# Mutating a minibinder against a bacterial flavodoxin

The target was a putative bacterial flavodoxin: MKVLGISCSPRPGQTTDRLVQEVLNNIEAPTEFVSLSGRRIGPCLGCLGCVADNVCKVRDDMGELRPLIVEADALVIGAPNYFGMLNGLAHCFLERLYQFRHQEGGALHGKLGVAVGVGSAMPDSAVRDIEKFFSFSRIEPVGNVTAIGPASCFNCGHGEECREGAIHRVFGPGTKITADLTPNLSKQPDSLTAARTLGEKLTQRLKQG

The starting binder was: GYENSPADPANLLTDEQWAHFSDVAEADAKKYGDRVLMAAVERVRATGSKRAKRVLYALRFPIGD

Predicted structure:
């Protein structure tokens, strides 16, 4: 039994990565973590080059992920919510899995799925989109977990003085960006507990086989 | 799981900060004819609900991770 965790965040080591890894760290089976940060994964081109053999013909970094995806009995997929939607990298990654839906294909069918959603607010929309993908792919959803990450304005280096930025427009003039103000996964013990419980649930489902 | 934490946008701001934020957002919505932003402000004022607050915050902070 193998579990593949994939973080679609372009920002390495942040909330999405950490929450996916928290789920994986609580699974009693071999796990592998993959970050999509820094990988070249473009959109599906609608070219239909995958129809005959279930292999995407677009030459980029998606190809090296294919064997990991096929081999996995469960997928833990995490993504940030950008502008109320899955981020672009998540859209590209998920739609490239269309390669598995042809001929006698069905490599995704019957895999177990866990969705991880992160956002500055309302991370639930990322989870809903990932779970919709599971439904289209006949991946069985086991559960989901969400967390809040800091808005980019907290981390860009200009959040206290940016005229277009929202720190002072939201929190008031003269606001200082401090650790106490900045959202962090460590301040979200219920999300961490939910991730651990979900890893245990996935383990039990994998054993039921 | 984030809803009871200080990281939840609904819990991050004080009542005074919510009033300030709502006033600034309303001014922006009127200046730019932004119907989505205006509706979000109106829902915060009408309900004070955590969901309404998260929606308004998200419109100002679209990227968080």
């Amino acid at each position: 039994m193998k579990v593949l965790g994939i973080s679609c965040s372009p920002r390495p080591g942040q909330t999405t990565d950490r929450l996916v890894q928290e789920v994986l760290n609580n699974i009693e089976a071999p796990t592998e973590f993959v970050s999509l940060s820094g990988r070249r994964i473009g959109p599906c081109l609608g070219c239909l080059g995958c129809v005959a053999d279930n292999v995407c013909k677009v030459r980029d970094d998606m190809g090296e992920l294919r064997p990991l995806i096929v081999e996995a009995d469960a997928l833990v997929i995490g993504a940030p919510n950008y502008f109320g939607m899955l981020n672009g990298l998540a859209h590209c990654f998920l739609e490239r899995l269309y390669q598995f839906r042809h001929q006698e294909g069905g490599a995704l069918h019957g895999k177990l799925g866990v969705a991880v959603g992160v956002g500055s607010a309302m991370p639930d929309s990322a989870v809903r989109d990932i779970e919709k993908f599971f439904s289209f792919s006949r991946i069985e959803p086991v559960g989901n977990v969400t967390a809040i990450g800091p808005a980019s304005c907290f981390n860009c280096g200009h959040g206290e003085e940016c005229r277009e930025g929202a720190i002072h427009r939201v929190f008031g003039p003269g606001t200082k960006i401090t650790a106490d103000l900045t959202p962090n996964l460590s301040k979200q013990p219920d999300s961490l507990t939910a991730a651990r419980t979900l890893g245990e649930k996935l383990t039990q489902r994998l054993k039921q086989g | 799981g984030y809803e009871n934490s200080p990281a939840d946008p609904a819990n991050l701001l004080t009542d005074e900060q919510w009033a300030h934020f709502s006033d600034v957002a309303e001014a922006d919505a009127k200046k730019y004819g932004d119907r989505v932003l205006m509706a979000a402000v109106e829902r915060v004022r009408a309900t004070g609900s955590k969901r309404a607050k998260r929606v308004l915050y998200a419109l100002r902070f679209p990227i968080g991770d």

All structures and outcomes here are computed predictions, untested by experiment.

1. The binder mutations were N to W at position 4 and D to N at position 8, loop residues that only grazed target D190 and I148, respectively. The pair was predicted to be highly damaging. W4 found no stable partner, N8 still grazed I148, and binder Y2 lost target T146 and I148. The N-terminal loop may have been sensitive even where contact was light.

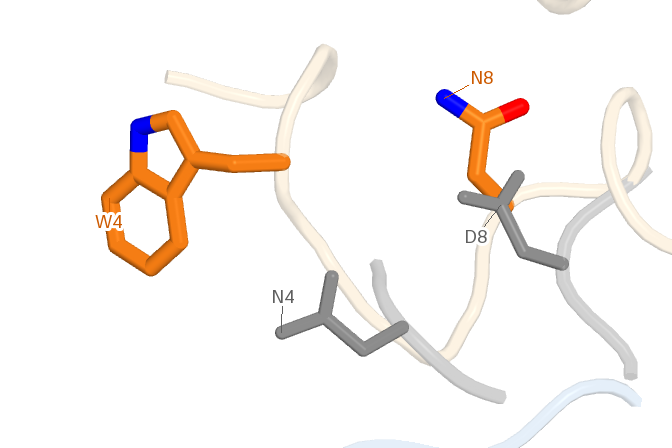
N to W at position 4 and D to N at position 8, with the old binder laid onto the new pose; old side chains are gray, new ones orange and target residues blue, though none is near enough to appear here. These views use one predicted model apiece and draw its polar contacts as dashes; only those that persist from model to model count as bonds in the text.

2. Next came P to D at position 6 and A to K at position 7. P6 had brushed target K187, while A7 lay against P183 and Q188. This variant ranked far worse than its parent, the best design so far. K7 added a hydrogen bond to the target's D180 backbone, but D6 had no steady partner and binder L12 lost target L181. Losing proline's rigidity or crowding in a lysine could have been responsible.

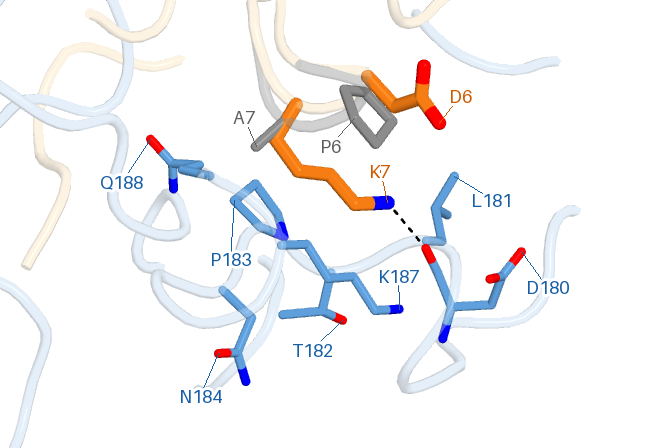
P to D at position 6 and A to K at position 7, near target D180, P183, K187 and Q188.

3. This variant combined F to I at position 21 with F to M at position 61. F21, in the first helix, touched target V170; F61, in the C-terminal loop, nestled among A151, C153, A166, I167, V170 and F171. The combination was expected to hurt badly. I21 kept V170, while M61 gained F154 but lost C153 and I167. A flexible chain may have filled this hydrophobic pocket less well than a ring.

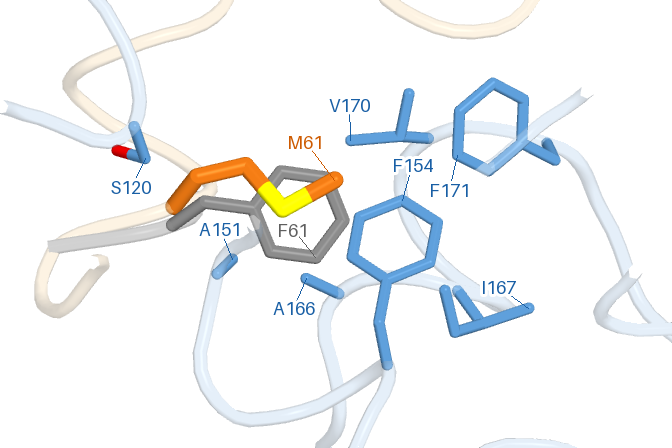
F to M at position 61, among target A151, F154, A166, I167, V170 and F171.

4. A single mutation, L to A at position 12, shortened a loop residue resting on target F171 and L181. It was predicted to destabilize the complex. A12 made no lasting contact, and binder H20 lost its hydrogen bonds to the target backbone. Alanine was probably too short to cover this nonpolar patch.

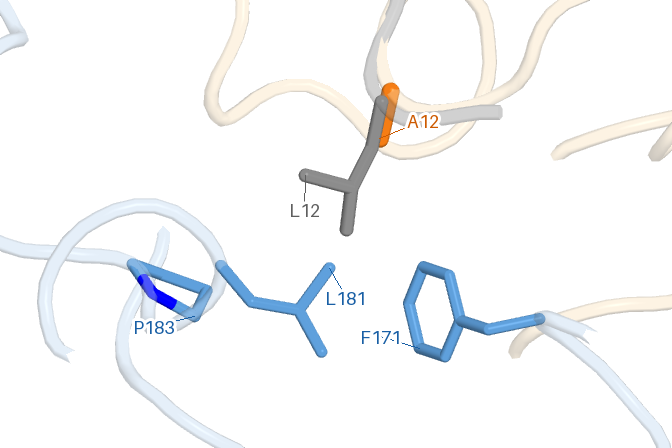
L to A at position 12, beside target F171, L181 and P183.

5. Here the mutations were F to E at position 61, in the hydrophobic pocket, and I to Y at position 63, which lay against target Y82 and F83. The variant ranked much worse. Y63 preserved those contacts, but E61 lost C153, I167, V170 and F171. A charge in nonpolar surroundings was the likelier culprit, although it was not tested alone.

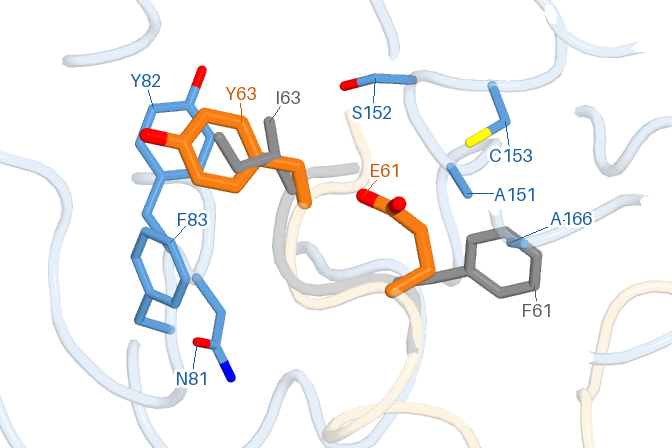
F to E at position 61 and I to Y at position 63, with target Y82, F83, A151 and A166.

6. D to N at position 28 was paired with I to F at position 63. D28, in the first helix, formed a salt bridge with target R169, and I63 touched Y82 and F83. The pair was predicted to be severely damaging. No reliable binding pose emerged, so the cause remained uncertain; the missing charge and the bulkier ring were both candidates.

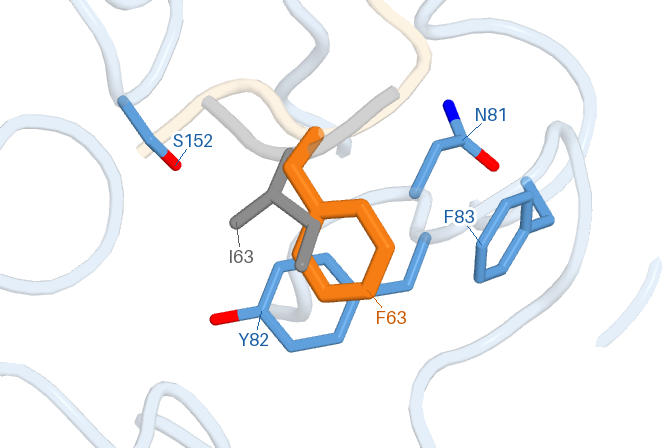
I to F at position 63, near target N81, Y82, F83 and S152.

7. The next variant carried P to E at position 6 and H to Y at position 20. P6 skimmed target K187, while H20, in the first helix, touched G172 and hydrogen-bonded to the backbone of H168 and R169. It ranked better and became the parent. Y20 kept the H168 bond and spread across R169, V170, G172 and P173, whereas E6 still only skimmed K187. The broader ring plausibly helped, though the two effects were not separated.

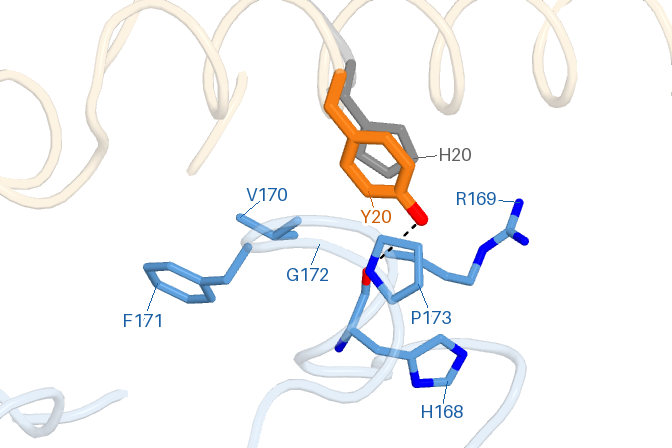
H to Y at position 20, against target H168 through P173.

8. On this parent came V to I at position 55 and P to D at position 62. V55, in the third helix, touched target M122; P62 sat on F83, joined to it by a backbone hydrogen bond. These mutations were expected to hurt greatly. The binder could not be placed confidently. Perhaps aspartate suited the aromatic neighbor poorly or loosened the loop, though I55 may also have contributed.

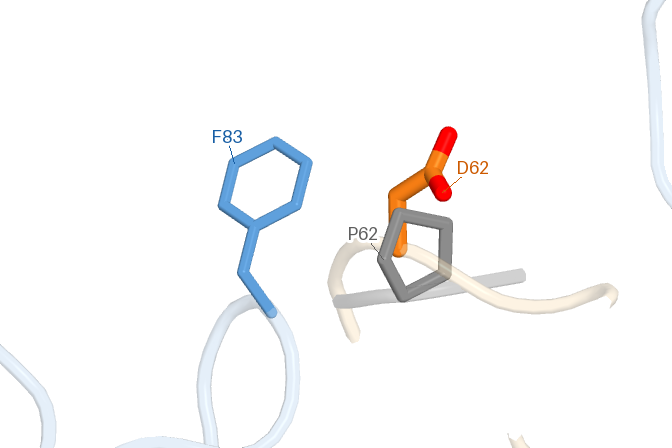
P to D at position 62, beside target F83.

9. Y to F at position 20 removed the hydroxyl from the residue bonded to the target's H168 backbone, and D to V at position 28 removed the charge facing R169. The variant ranked far below the parent. It yielded no dependable pose, possibly because two polar links to the same target helix had gone together.

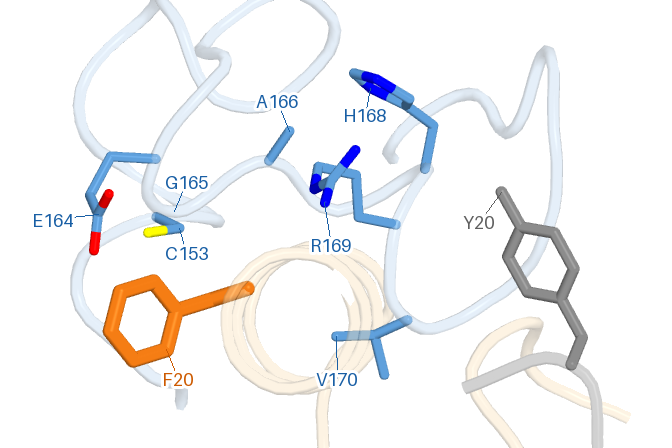
Y to F at position 20, with the variant laid onto the parent's pose near target A166, H168, R169 and V170.

10. Y to R at position 57 replaced a ring in the third helix that leaned on target V170. This mutation alone was predicted to destabilize the complex severely. Without a trustworthy pose, the reason could only be inferred: arginine brought positive charge to a largely nonpolar surface, not far from target R169.

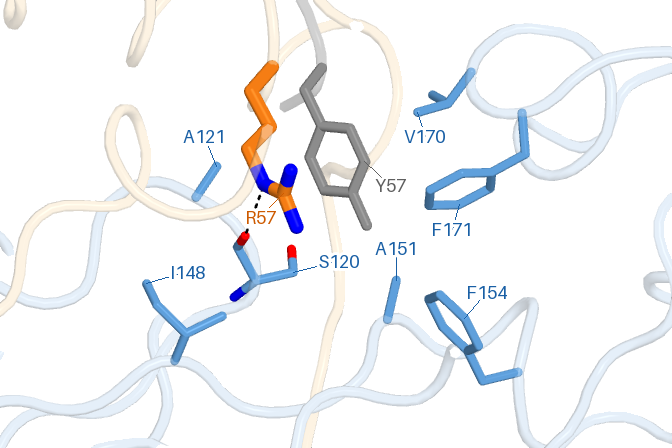
Y to R at position 57, near target S120, A121, F154, V170 and F171.

11. D to K at position 8 reversed the charge of a loop residue that scarcely reached target I148. It was predicted to be very damaging. K8 had no stable partner, the binder shifted, and its Y2 and S5 lost target contacts. The tiny original contact did not explain this; aspartate may instead have shaped the binder's own loop, which would also fit the earlier variant containing N8.

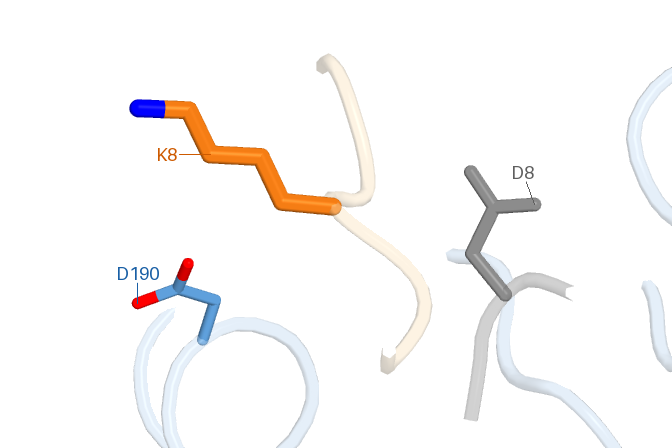
D to K at position 8, with the old binder laid onto the new pose and target D190 drawn.

12. Y to F at position 20 returned, now with D to P at position 28, altering the binder's partners for target H168 and R169. The result ranked far worse. No convincing pose was found. Besides removing the hydroxyl and the salt bridge, the pair put proline in a helix, which may have distorted it.

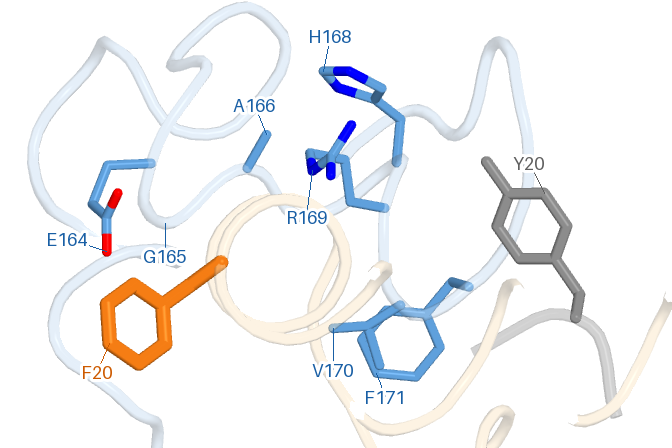
Y to F at position 20, with the variant laid onto the parent's pose near target H168, R169, V170 and F171.

13. Y to F at position 20, facing target H168, was then combined with R to L at position 54, a third-helix residue touching target M122. This pair was expected to hurt substantially. F20 lay on V170, F171 and G172 without the H168 hydrogen bond, and L54 touched A121 instead of M122. The hydroxyl may have mattered, but F20 never appeared without a second mutation.

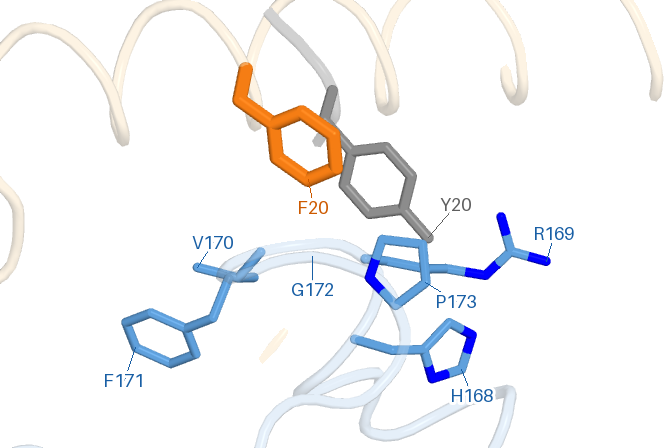
Y to F at position 20, alongside target H168 through P173.

14. The mutations here were A to S at position 7 and R to Y at position 60. A7 touched target I148, P183 and Q188. R60, in the third helix, touched V170 and hydrogen-bonded to the E164 backbone, but sat near the positively charged R169. The pair was predicted to be advantageous and was carried forward. S7 gained a hydrogen bond to the target's N184 backbone, and Y60 settled on A166 and V170. The new bond, relief of charge repulsion, or both could explain the gain.

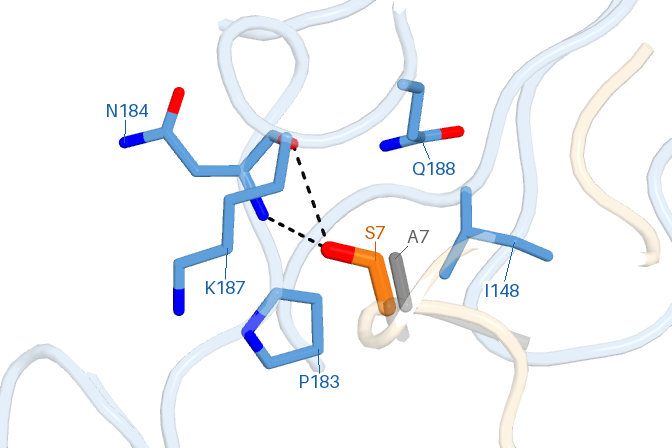
A to S at position 7, near target I148, P183, N184 and Q188.

15. L to V at position 13 trimmed a loop residue contacting target V170 and F171. It was predicted to stabilize the complex, and this variant became the parent. V13 retained only F171, while binder L12 gained target P183 and binder Y2 formed a backbone hydrogen bond with target S191. The smaller side chain may have let its neighbors settle more closely.

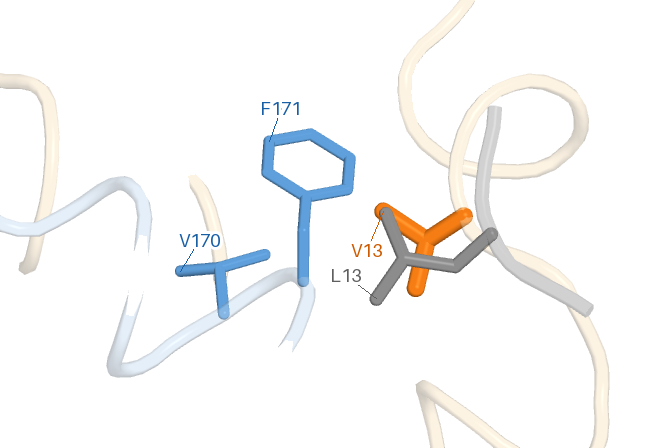
L to V at position 13, beside target V170 and F171.

16. L to W at position 12 was joined by Q to W at position 17. L12 covered target F171, L181 and P183; Q17, in the first helix, touched F171 and hydrogen-bonded to its backbone. The variant ranked much worse. Both tryptophans reached F171, but the hydrogen bond and the P183 contact disappeared, and binder V13 lost F171. Two large rings probably overcrowded the patch.

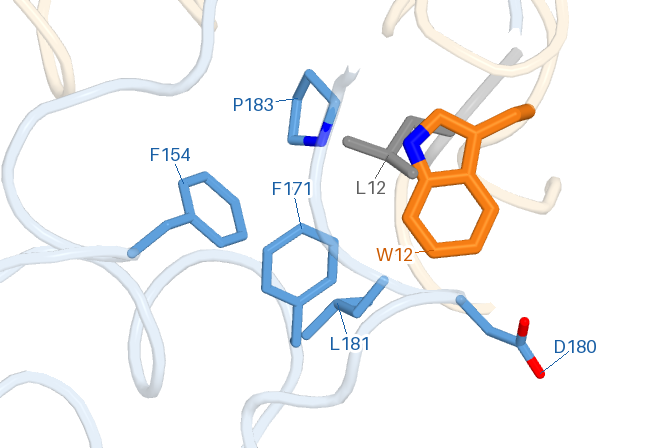
L to W at position 12, near target F171, L181 and P183.

17. This variant had G to E at position 1 and P to N at position 9. G1 grazed target D190 and S191, while P9 rested on A121 and I148. The mutations were predicted to be strongly damaging. E1 had no steady partner, N9 touched P183 instead, and binder Y2 lost target I148 and S191. Losing proline's nonpolar ring may have unsettled the loop, or E1 may have been repelled by D190.

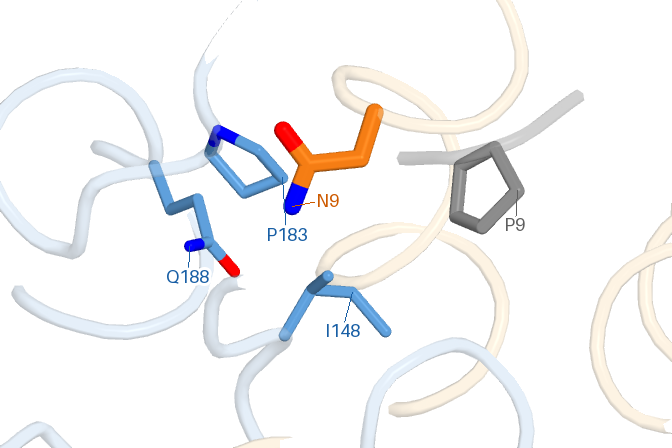
P to N at position 9, with the old binder laid onto the new pose near target I148, P183 and Q188.

The best design was variant 15, which ranked far better than the start and had a confidently predicted interface. It carried E6, S7, V13, Y20 and Y60: GYENSESDPANLVTDEQWAYFSDVAEADAKKYGDRVLMAAVERVRATGSKRAKRVLYALYFPIGD

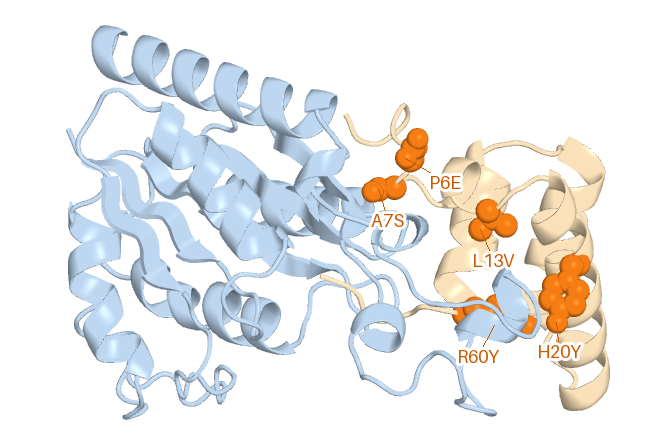
The final complex, with the target pale blue, the binder pale orange and side chains differing from the start as orange spheres.

For this target, the predictions favored a binder that surrounded the helical stretch from A166 to F171. Binder F61 filled the hydrophobic pocket, Y57 and F21 covered target V170, and the medium-sized nonpolar L12 and V13 covered target F171. Binder Q17 and Y20 supplied hydrogen bonds to the target backbone, while target R169 was met by an acid at position 28 and an uncharged ring at position 60.

At the ends, the favored binder kept D8 and P9 and placed a small hydrogen-bonding residue at position 7, with P62 and I63 against target F83. Binder Y2, near target I148, and D65, bonded to target S9, T15 and T16, made extensive contacts but were never mutated.

The predictions argued against alanine at position 12, arginine at 57 and lysine at 8. Less certainly, because the mutations came in pairs, they disfavored losing the ring at 61, the acid at 28 or the hydroxyl at 20, and crowding target F171 with tryptophans.